The target is an HPr family phosphocarrier protein from Intestinimonas, one of the small bacterial proteins known for relaying phosphoryl groups during sugar uptake.

Its sequence is: MTTFPIQLTSVSDIKAFVDAASRLDCDVDVICGRYLVDGKSIMGLFSIDLSEPIHVQVQGSQAQADIFMRAIQKFLIK

The binder is a nanobody that starts as: QVQLVESGGGLVQAEGSLRLSCLVSGDDISNYYQGWYRQAPGKQREFVARIGPGGSIDYADSVRGRFTISKDNSKKTLYLQMGSLQPEDTAVYYCRLTSDFVYWGQGTQVTVSS

Structure prediction before any mutation:
Amino acid sequence: MTTFPIQLTSVSDIKAFVDAASRLDCDVDVICGRYLVDGKSIMGLFSIDLSEPIHVQVQGSQAQADIFMRAIQKFLIK
Amino acid sequence: QVQLVESGGGLVQAEGSLRLSCLVSGDDISNYYQGWYRQAPGKQREFVARIGPGGSIDYADSVRGRFTISKDNSKKTLYLQMGSLQPEDTAVYYCRLTSDFVYWGQGTQVTVSS
């Protein structure tokens, strides 16, 4: 289980993130404060405050997490 | 607030059976994807089974044919019937619900002795 920070700043960023998450064969949880959002749900991501950094948790293998991190590389913090 | 409570775990002999329950409070469960994950000591949490709101069911290859996922919307309960249990099925089992938000239970221990 791999957790890492990201920043999404626009509607197009959200759409790209959801598309990448939807292609992954495991669940993706997005952590925002005390809430978890389904990373494959565009409506879920629209419901949270993205002005703050959020964390992603890939519910799969390290290999699946590495694939996803490459797909969303432009959103990674640091 | 949606809360999930697993029960039904315990100690069982190899080849035995257990039925896990996940009781949901705080919402109707008919529109959720509902699933089970497990985590053995020193291992990553892994997918076990999922049932979608339309009734589609998926299993991990390691449990197909031995485990059955089901739900009862009127009782707000998700089930995992586990048969032909082996020592490698020993883990903490978690239920997970999702639609836009994700909810996890705190887990129930299943221990299969040889």

With residues numbered sequentially along each chain, not by an antibody scheme, the target's site includes a strand from Y35 to D38, with D29 on another strand and D27 in the loop just before it. Around these lie the loop residues M1, S41 and Q59 and a helix carrying M43 and G44.

At the start, the nanobody's CDR3 lies along that first strand, with backbone hydrogen bonds from binder D100 to target D38 and from binder V102 to target L36. Binder R50 and R96 form salt bridges with the target's aspartates, while the framework residues Y37, R45 and W104 hydrogen bond to target D27, Q59 and D29, respectively. All structures and effects here are computed, not measured, with each outcome resting on how a structure prediction rates the interface.

The first step substitutes R to H at position 96, in CDR3, and computed binding goes down sharply. Binder R96 lies against target D27 and forms salt bridges with D27 and D29, whereas the variant cannot be placed reliably on the target. Histidine is shorter and mostly uncharged, so it probably cannot span these carboxylates. The starting sequence remains the working design.

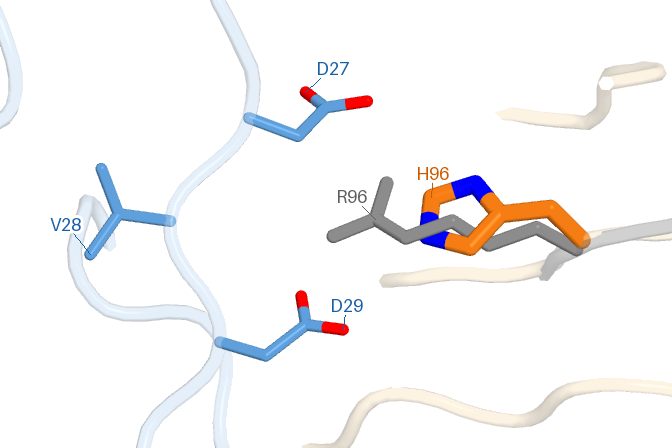
R to H at position 96, overlaid on the earlier pose, with the old side chain gray, the new one orange and target D27, V28 and D29 blue. Here and below, any dashes link polar atoms that lie close in one sampled model; only those that persist from model to model count as bonds in the text.

Substituting D to G at position 100, also in CDR3, is predicted to be harmful. Glycine keeps the backbone bond to target D38 but gives up the hydrogen bond to S41 and the packing against M43 and G44. Binder R45 and T98 also lose their hydrogen bonds to the target. Backbone pairing alone appears to be insufficient here, and D100 stays.

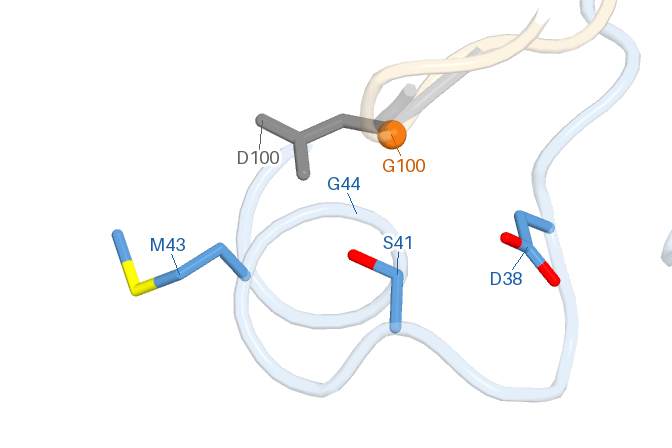
D to G at position 100, with target D38, S41, M43 and G44.

With V to E at position 102, further along CDR3, the modelled interface deteriorates severely. The valine nestles among target D29, L36, V37 and D38, and with glutamate the prediction finds no dependable binding mode. A negative charge between those aspartates is the likely trouble, and the substitution is dropped.

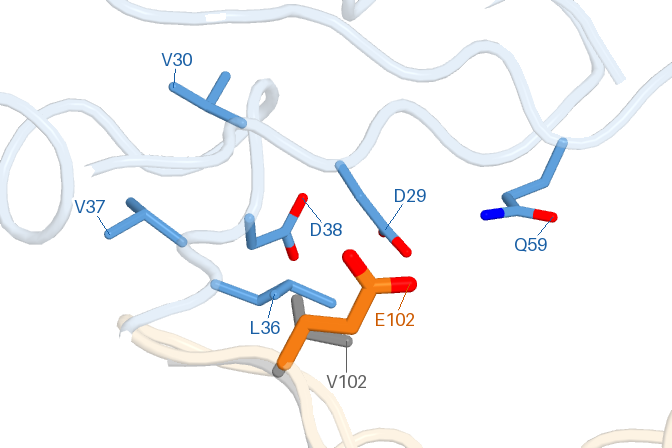
V to E at position 102, overlaid on the earlier pose near target D29, L36, V37 and D38.

The next step combines R to L at position 96, D to Y at position 100 and F to N at position 101, and is predicted to be strongly deleterious. The complex becomes uncertain. The set removes the arginine's charge, the aspartate that meets target S41 and the ring resting on target Y35 and V37, so the blame cannot be apportioned. None is kept.

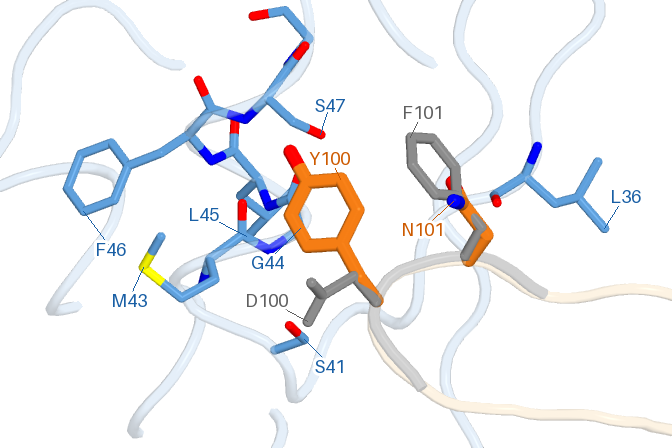
D to Y at position 100 and F to N at position 101, overlaid on the earlier pose near target L36, S41, M43 and G44.

When R to Y at position 96, T to K at position 98 and F to I at position 101 are made together, computed binding falls steeply. No reliable pose emerges. Lysine might seem a natural partner for target D38, to which binder T98 hydrogen bonds, but it does not rescue a CDR3 lacking R96 and F101. The working design is unchanged.

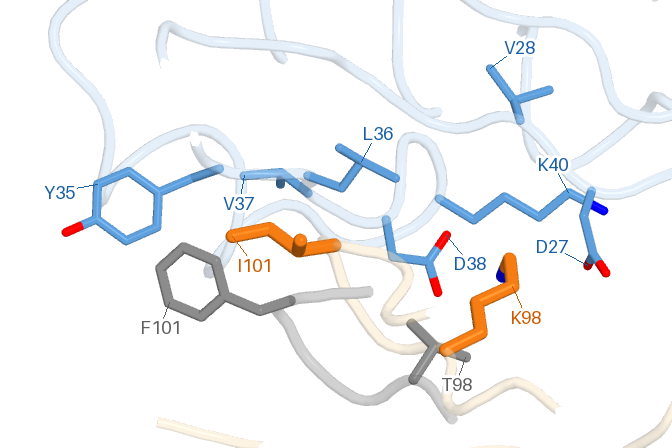
F to I at position 101 and T to K at position 98, overlaid on the earlier pose near target D27, Y35, V37 and D38.

Next come Y to R at position 33 in CDR1, with G to D at position 54 and D to S at position 58 in CDR2, and the modelled interface improves. The tyrosine has no consistent partner, whereas R33 forms salt bridges with target D27 and D38. Positions 54 and 58 make no lasting contact before or after, so the arginine is the plausible contributor, although this step does not isolate it.

Elsewhere, binder Q44 settles against target M1, binder T98 trades its hydrogen bond to D38 for packing, and binder R45 and W104 lose their hydrogen bonds to the target. All three substitutions enter the working design.

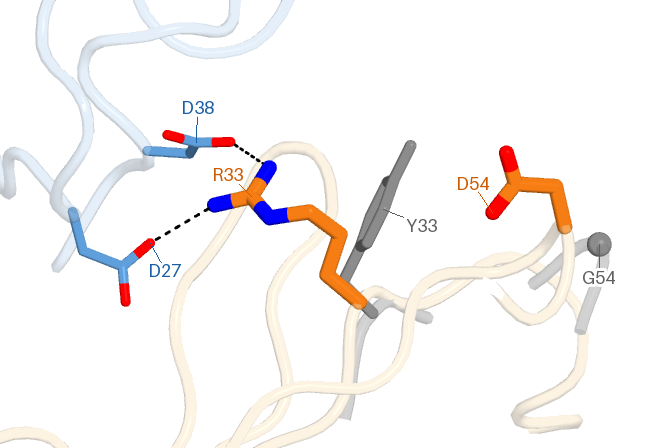
Y to R at position 33 and G to D at position 54, with target D27 and D38.

A substitution of D to T at position 100 is predicted to be very harmful. Like glycine, threonine holds the backbone bond to target D38 but loses S41, M43 and G44. A small polar side chain is thus no automatic substitute. Aspartate is often favored near the start of a helix, which may explain its fit here, and it is retained.

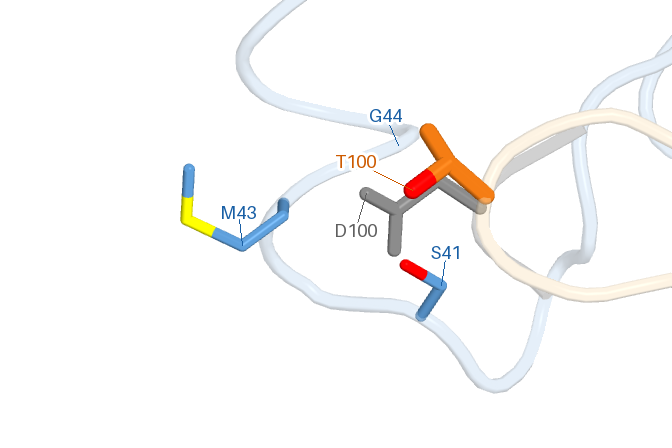
D to T at position 100, with target S41, M43 and G44.

After Y to H at position 32, in CDR1, computed binding goes up. Neither residue touches the target consistently, and the only contact changes are losses of packing, between binder Q44 and target M1 and between binder V102 and target D29. The contacts do not explain the gain, but H32 is carried forward.

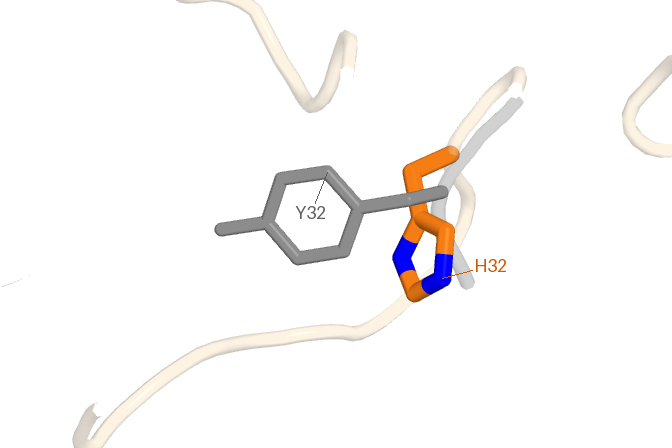
Y to H at position 32, with no target residue near enough to draw.

Together, N to I at position 31, D to S at position 54 and T to N at position 98 are predicted to be neutral. The first two, in CDR1 and CDR2, have no regular target partner. In CDR3, N98 adds a hydrogen bond to its packing on target D38, and binder Q44 again rests on target M1. Extra contacts need not mean a better prediction, and the working design stays as it is.

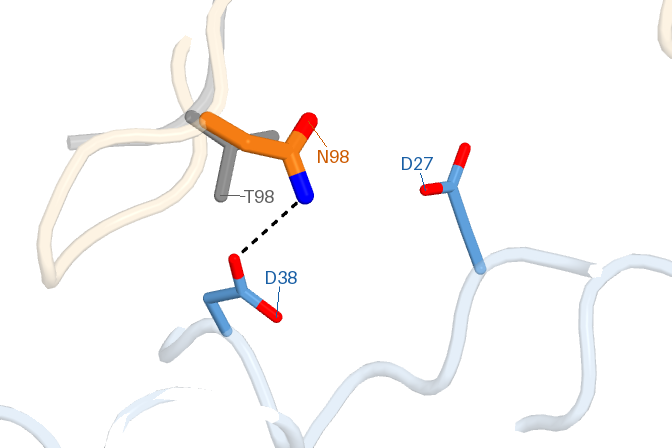
T to N at position 98, with target D27 and D38.

The following step makes R to S at position 33, R to K at position 96 and V to T at position 102, and the modelled interface deteriorates badly. The nanobody has no convincing placement, although two of the substitutions look conservative. Lysine keeps the charge but lacks arginine's broad hydrogen-bonding head, threonine brings a hydroxyl toward target L36, and serine cannot form salt bridges. Any of these could matter, and all are discarded.

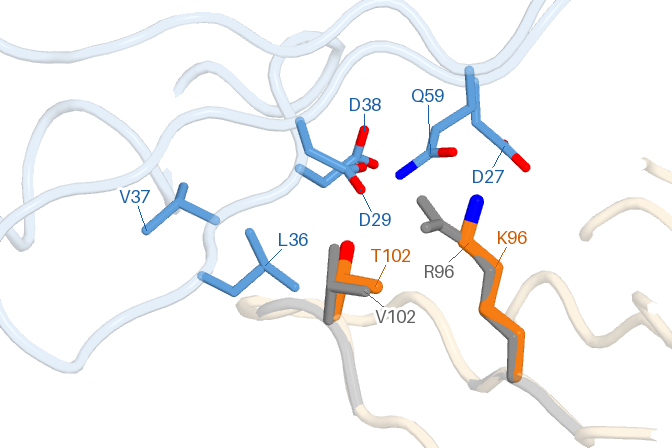
V to T at position 102 and R to K at position 96, overlaid on the earlier pose near target D27, D29, L36 and D38.

Combining R to Y at position 33, R to F at position 50 and V to Y at position 102 sends computed binding far down. The pose is again unresolved. Binder R33 and the CDR2 residue R50 both pair with target D27, so aromatic replacements presumably leave that charge poorly compensated, while tyrosine may be too large for the valine's place. The set is not adopted.

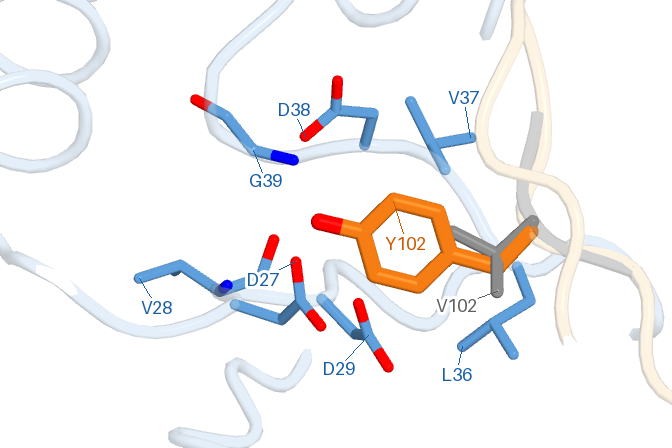
V to Y at position 102, overlaid on the earlier pose near target D29, L36, V37 and D38.

In CDR2, G to I at position 52 is predicted to be deleterious. Neither residue holds a contact with the target, but binder T98 loses its packing against target D38. A branched side chain may disturb the neighboring loops, though the contacts do not establish this. Glycine stays.

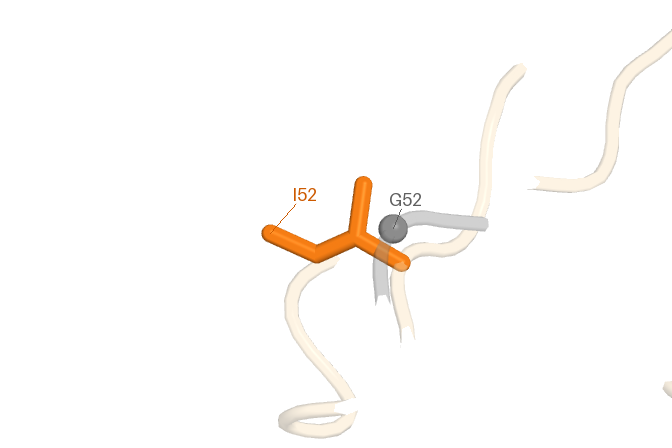
G to I at position 52, with no target residue close enough to show.

In CDR1, Q to L at position 34 is predicted to be beneficial. There is no steady target contact before or after, so the interface offers no direct explanation. This position usually points into the nanobody's core, where leucine might better support the loop carrying R33. L34 joins the working design.

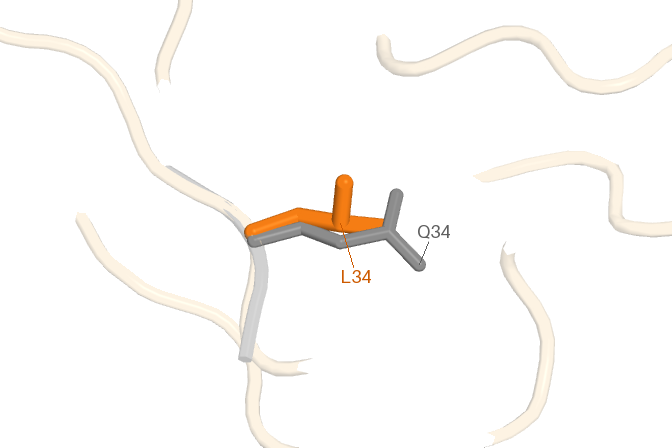
Q to L at position 34, with no target residue within drawing range.

With R to N at position 96, F to S at position 101 and V to F at position 102, computed binding drops a long way. The prediction cannot settle on a complex. CDR3 at once loses its charge opposite target D27 and D29, loses its ring against V37 and gains bulk beside L36. These effects cannot be separated, and the variant is set aside.

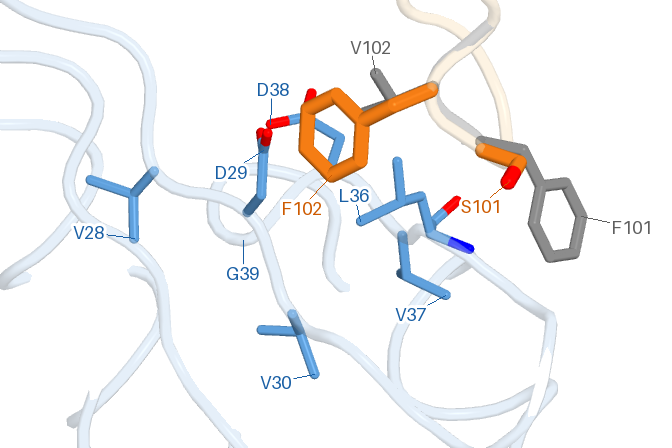
V to F at position 102 and F to S at position 101, overlaid on the earlier pose near target D29, L36, V37 and D38.

On substituting R to M at position 33, the modelled interface deteriorates. Methionine is long and flexible but uncharged, and nothing replaces the salt bridges to target D27 and D38. This isolates the contribution of R33, which is kept, and suggests that its charge matters beyond simple reach.

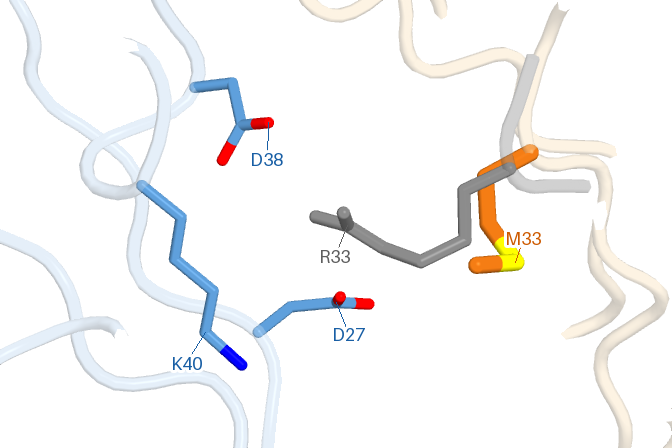
R to M at position 33, with target D27, D38 and K40.

A step joining R to K at position 50, S to A at position 99 and F to P at position 101 is predicted to be highly deleterious. It yields no trustworthy pose. Binder S99 only grazes target D38, so suspicion falls more on proline, which could distort the paired CDR3 backbone, or on lysine, which may meet target D27 less well. Neither is tested alone, and the working design stands.

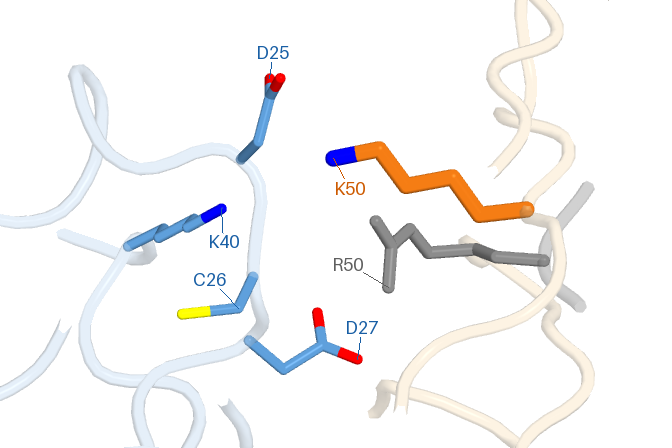
R to K at position 50, with target D25, C26, D27 and K40.

The single substitution F to V at position 101 lowers computed binding. Phenylalanine lies against target V37, whereas valine only brushes L36 and V37. Hydrophobic character seems insufficient without the size to reach the strand, so F101 remains.

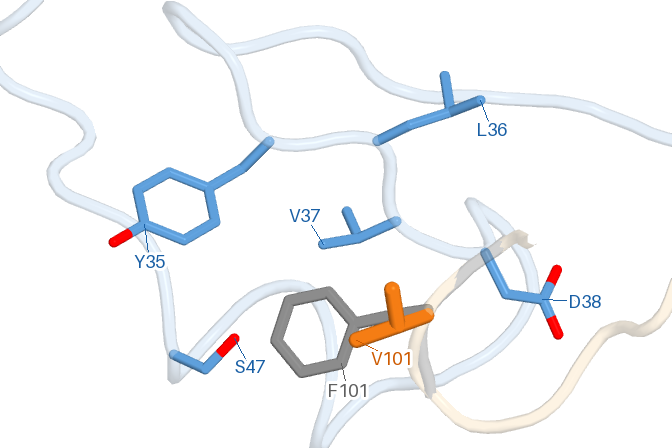
F to V at position 101, with target Y35, L36, V37 and D38.

Changing D to T at position 28, in CDR1, leaves the modelled interface about the same. Neither side chain engages the target, which may be why removing a negative charge here brings no benefit despite the acidic site. The substitution is not taken up.

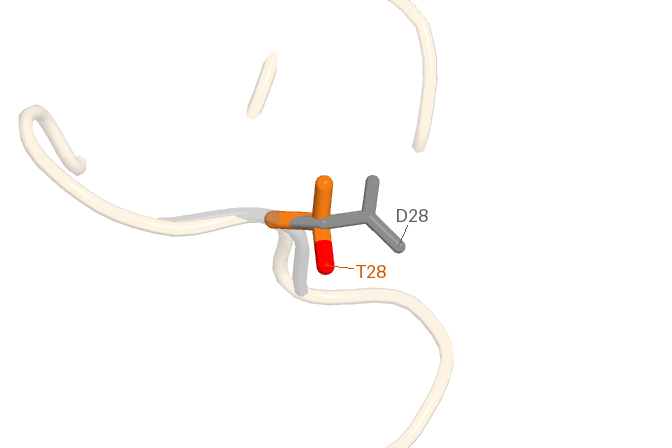
D to T at position 28, with no target residue near enough to appear.

With R to E at position 33, computed binding goes down heavily. The salt bridges to target D27 and D38 give way to a carboxylate close to D27, and new packing of binder W104 against target Q59 does not compensate. Arginine, methionine and glutamate thus rank in the order expected from electrostatics, and R33 is retained.

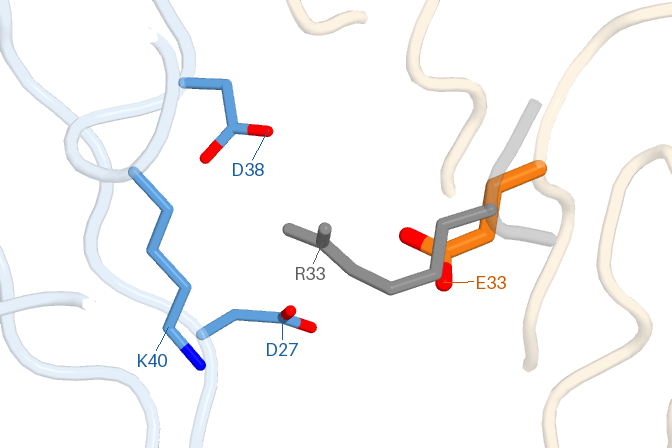
R to E at position 33, with target D27, D38 and K40.

The best design overall carries Y to H at position 32, Y to R at position 33, Q to L at position 34, G to D at position 54 and D to S at position 58. Its interface is confidently modelled, and its computed binding is far better than at the start.

Its sequence is: QVQLVESGGGLVQAEGSLRLSCLVSGDDISNHRLGWYRQAPGKQREFVARIGPDGSISYADSVRGRFTISKDNSKKTLYLQMGSLQPEDTAVYYCRLTSDFVYWGQGTQVTVSS

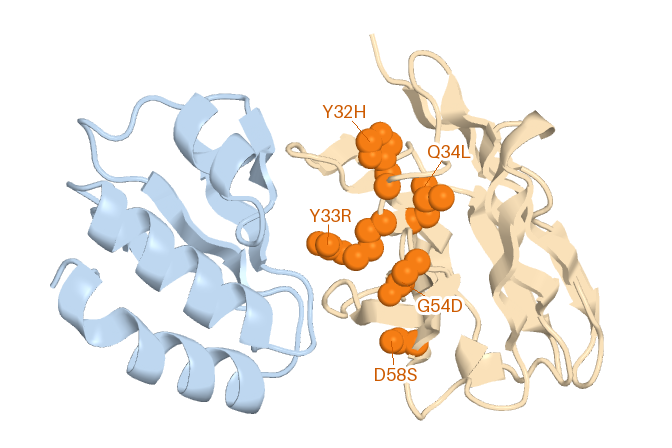
The whole final complex, with the target pale blue, the binder pale orange and the side chains that differ from the start as orange spheres.

For this target, the predictions favor positive charge placed directly against the aspartates: binder R33 facing D27 and D38, R50 facing D27, and R96 facing D27 and D29, with framework Y37 also hydrogen bonding to D27. Single substitutions support the arginines at 33 and 96, while R50 is changed only in combinations. They also favor a CDR3 whose backbone pairs with target L36 and D38, carrying aspartate at 100 for S41 and the helix, a large hydrophobic ring at 101 for V37, and a compact nonpolar side chain at 102. Histidine at 32 and leucine at 34 are predicted to help without consistent target contact.

The predictions disfavor acidic residues at binder positions 33 and 102, loss of the arginine at 96, glycine or threonine at 100, a smaller side chain at 101 and a bulky one at 52. Every step that changes several CDR3 residues together is also predicted to be very harmful.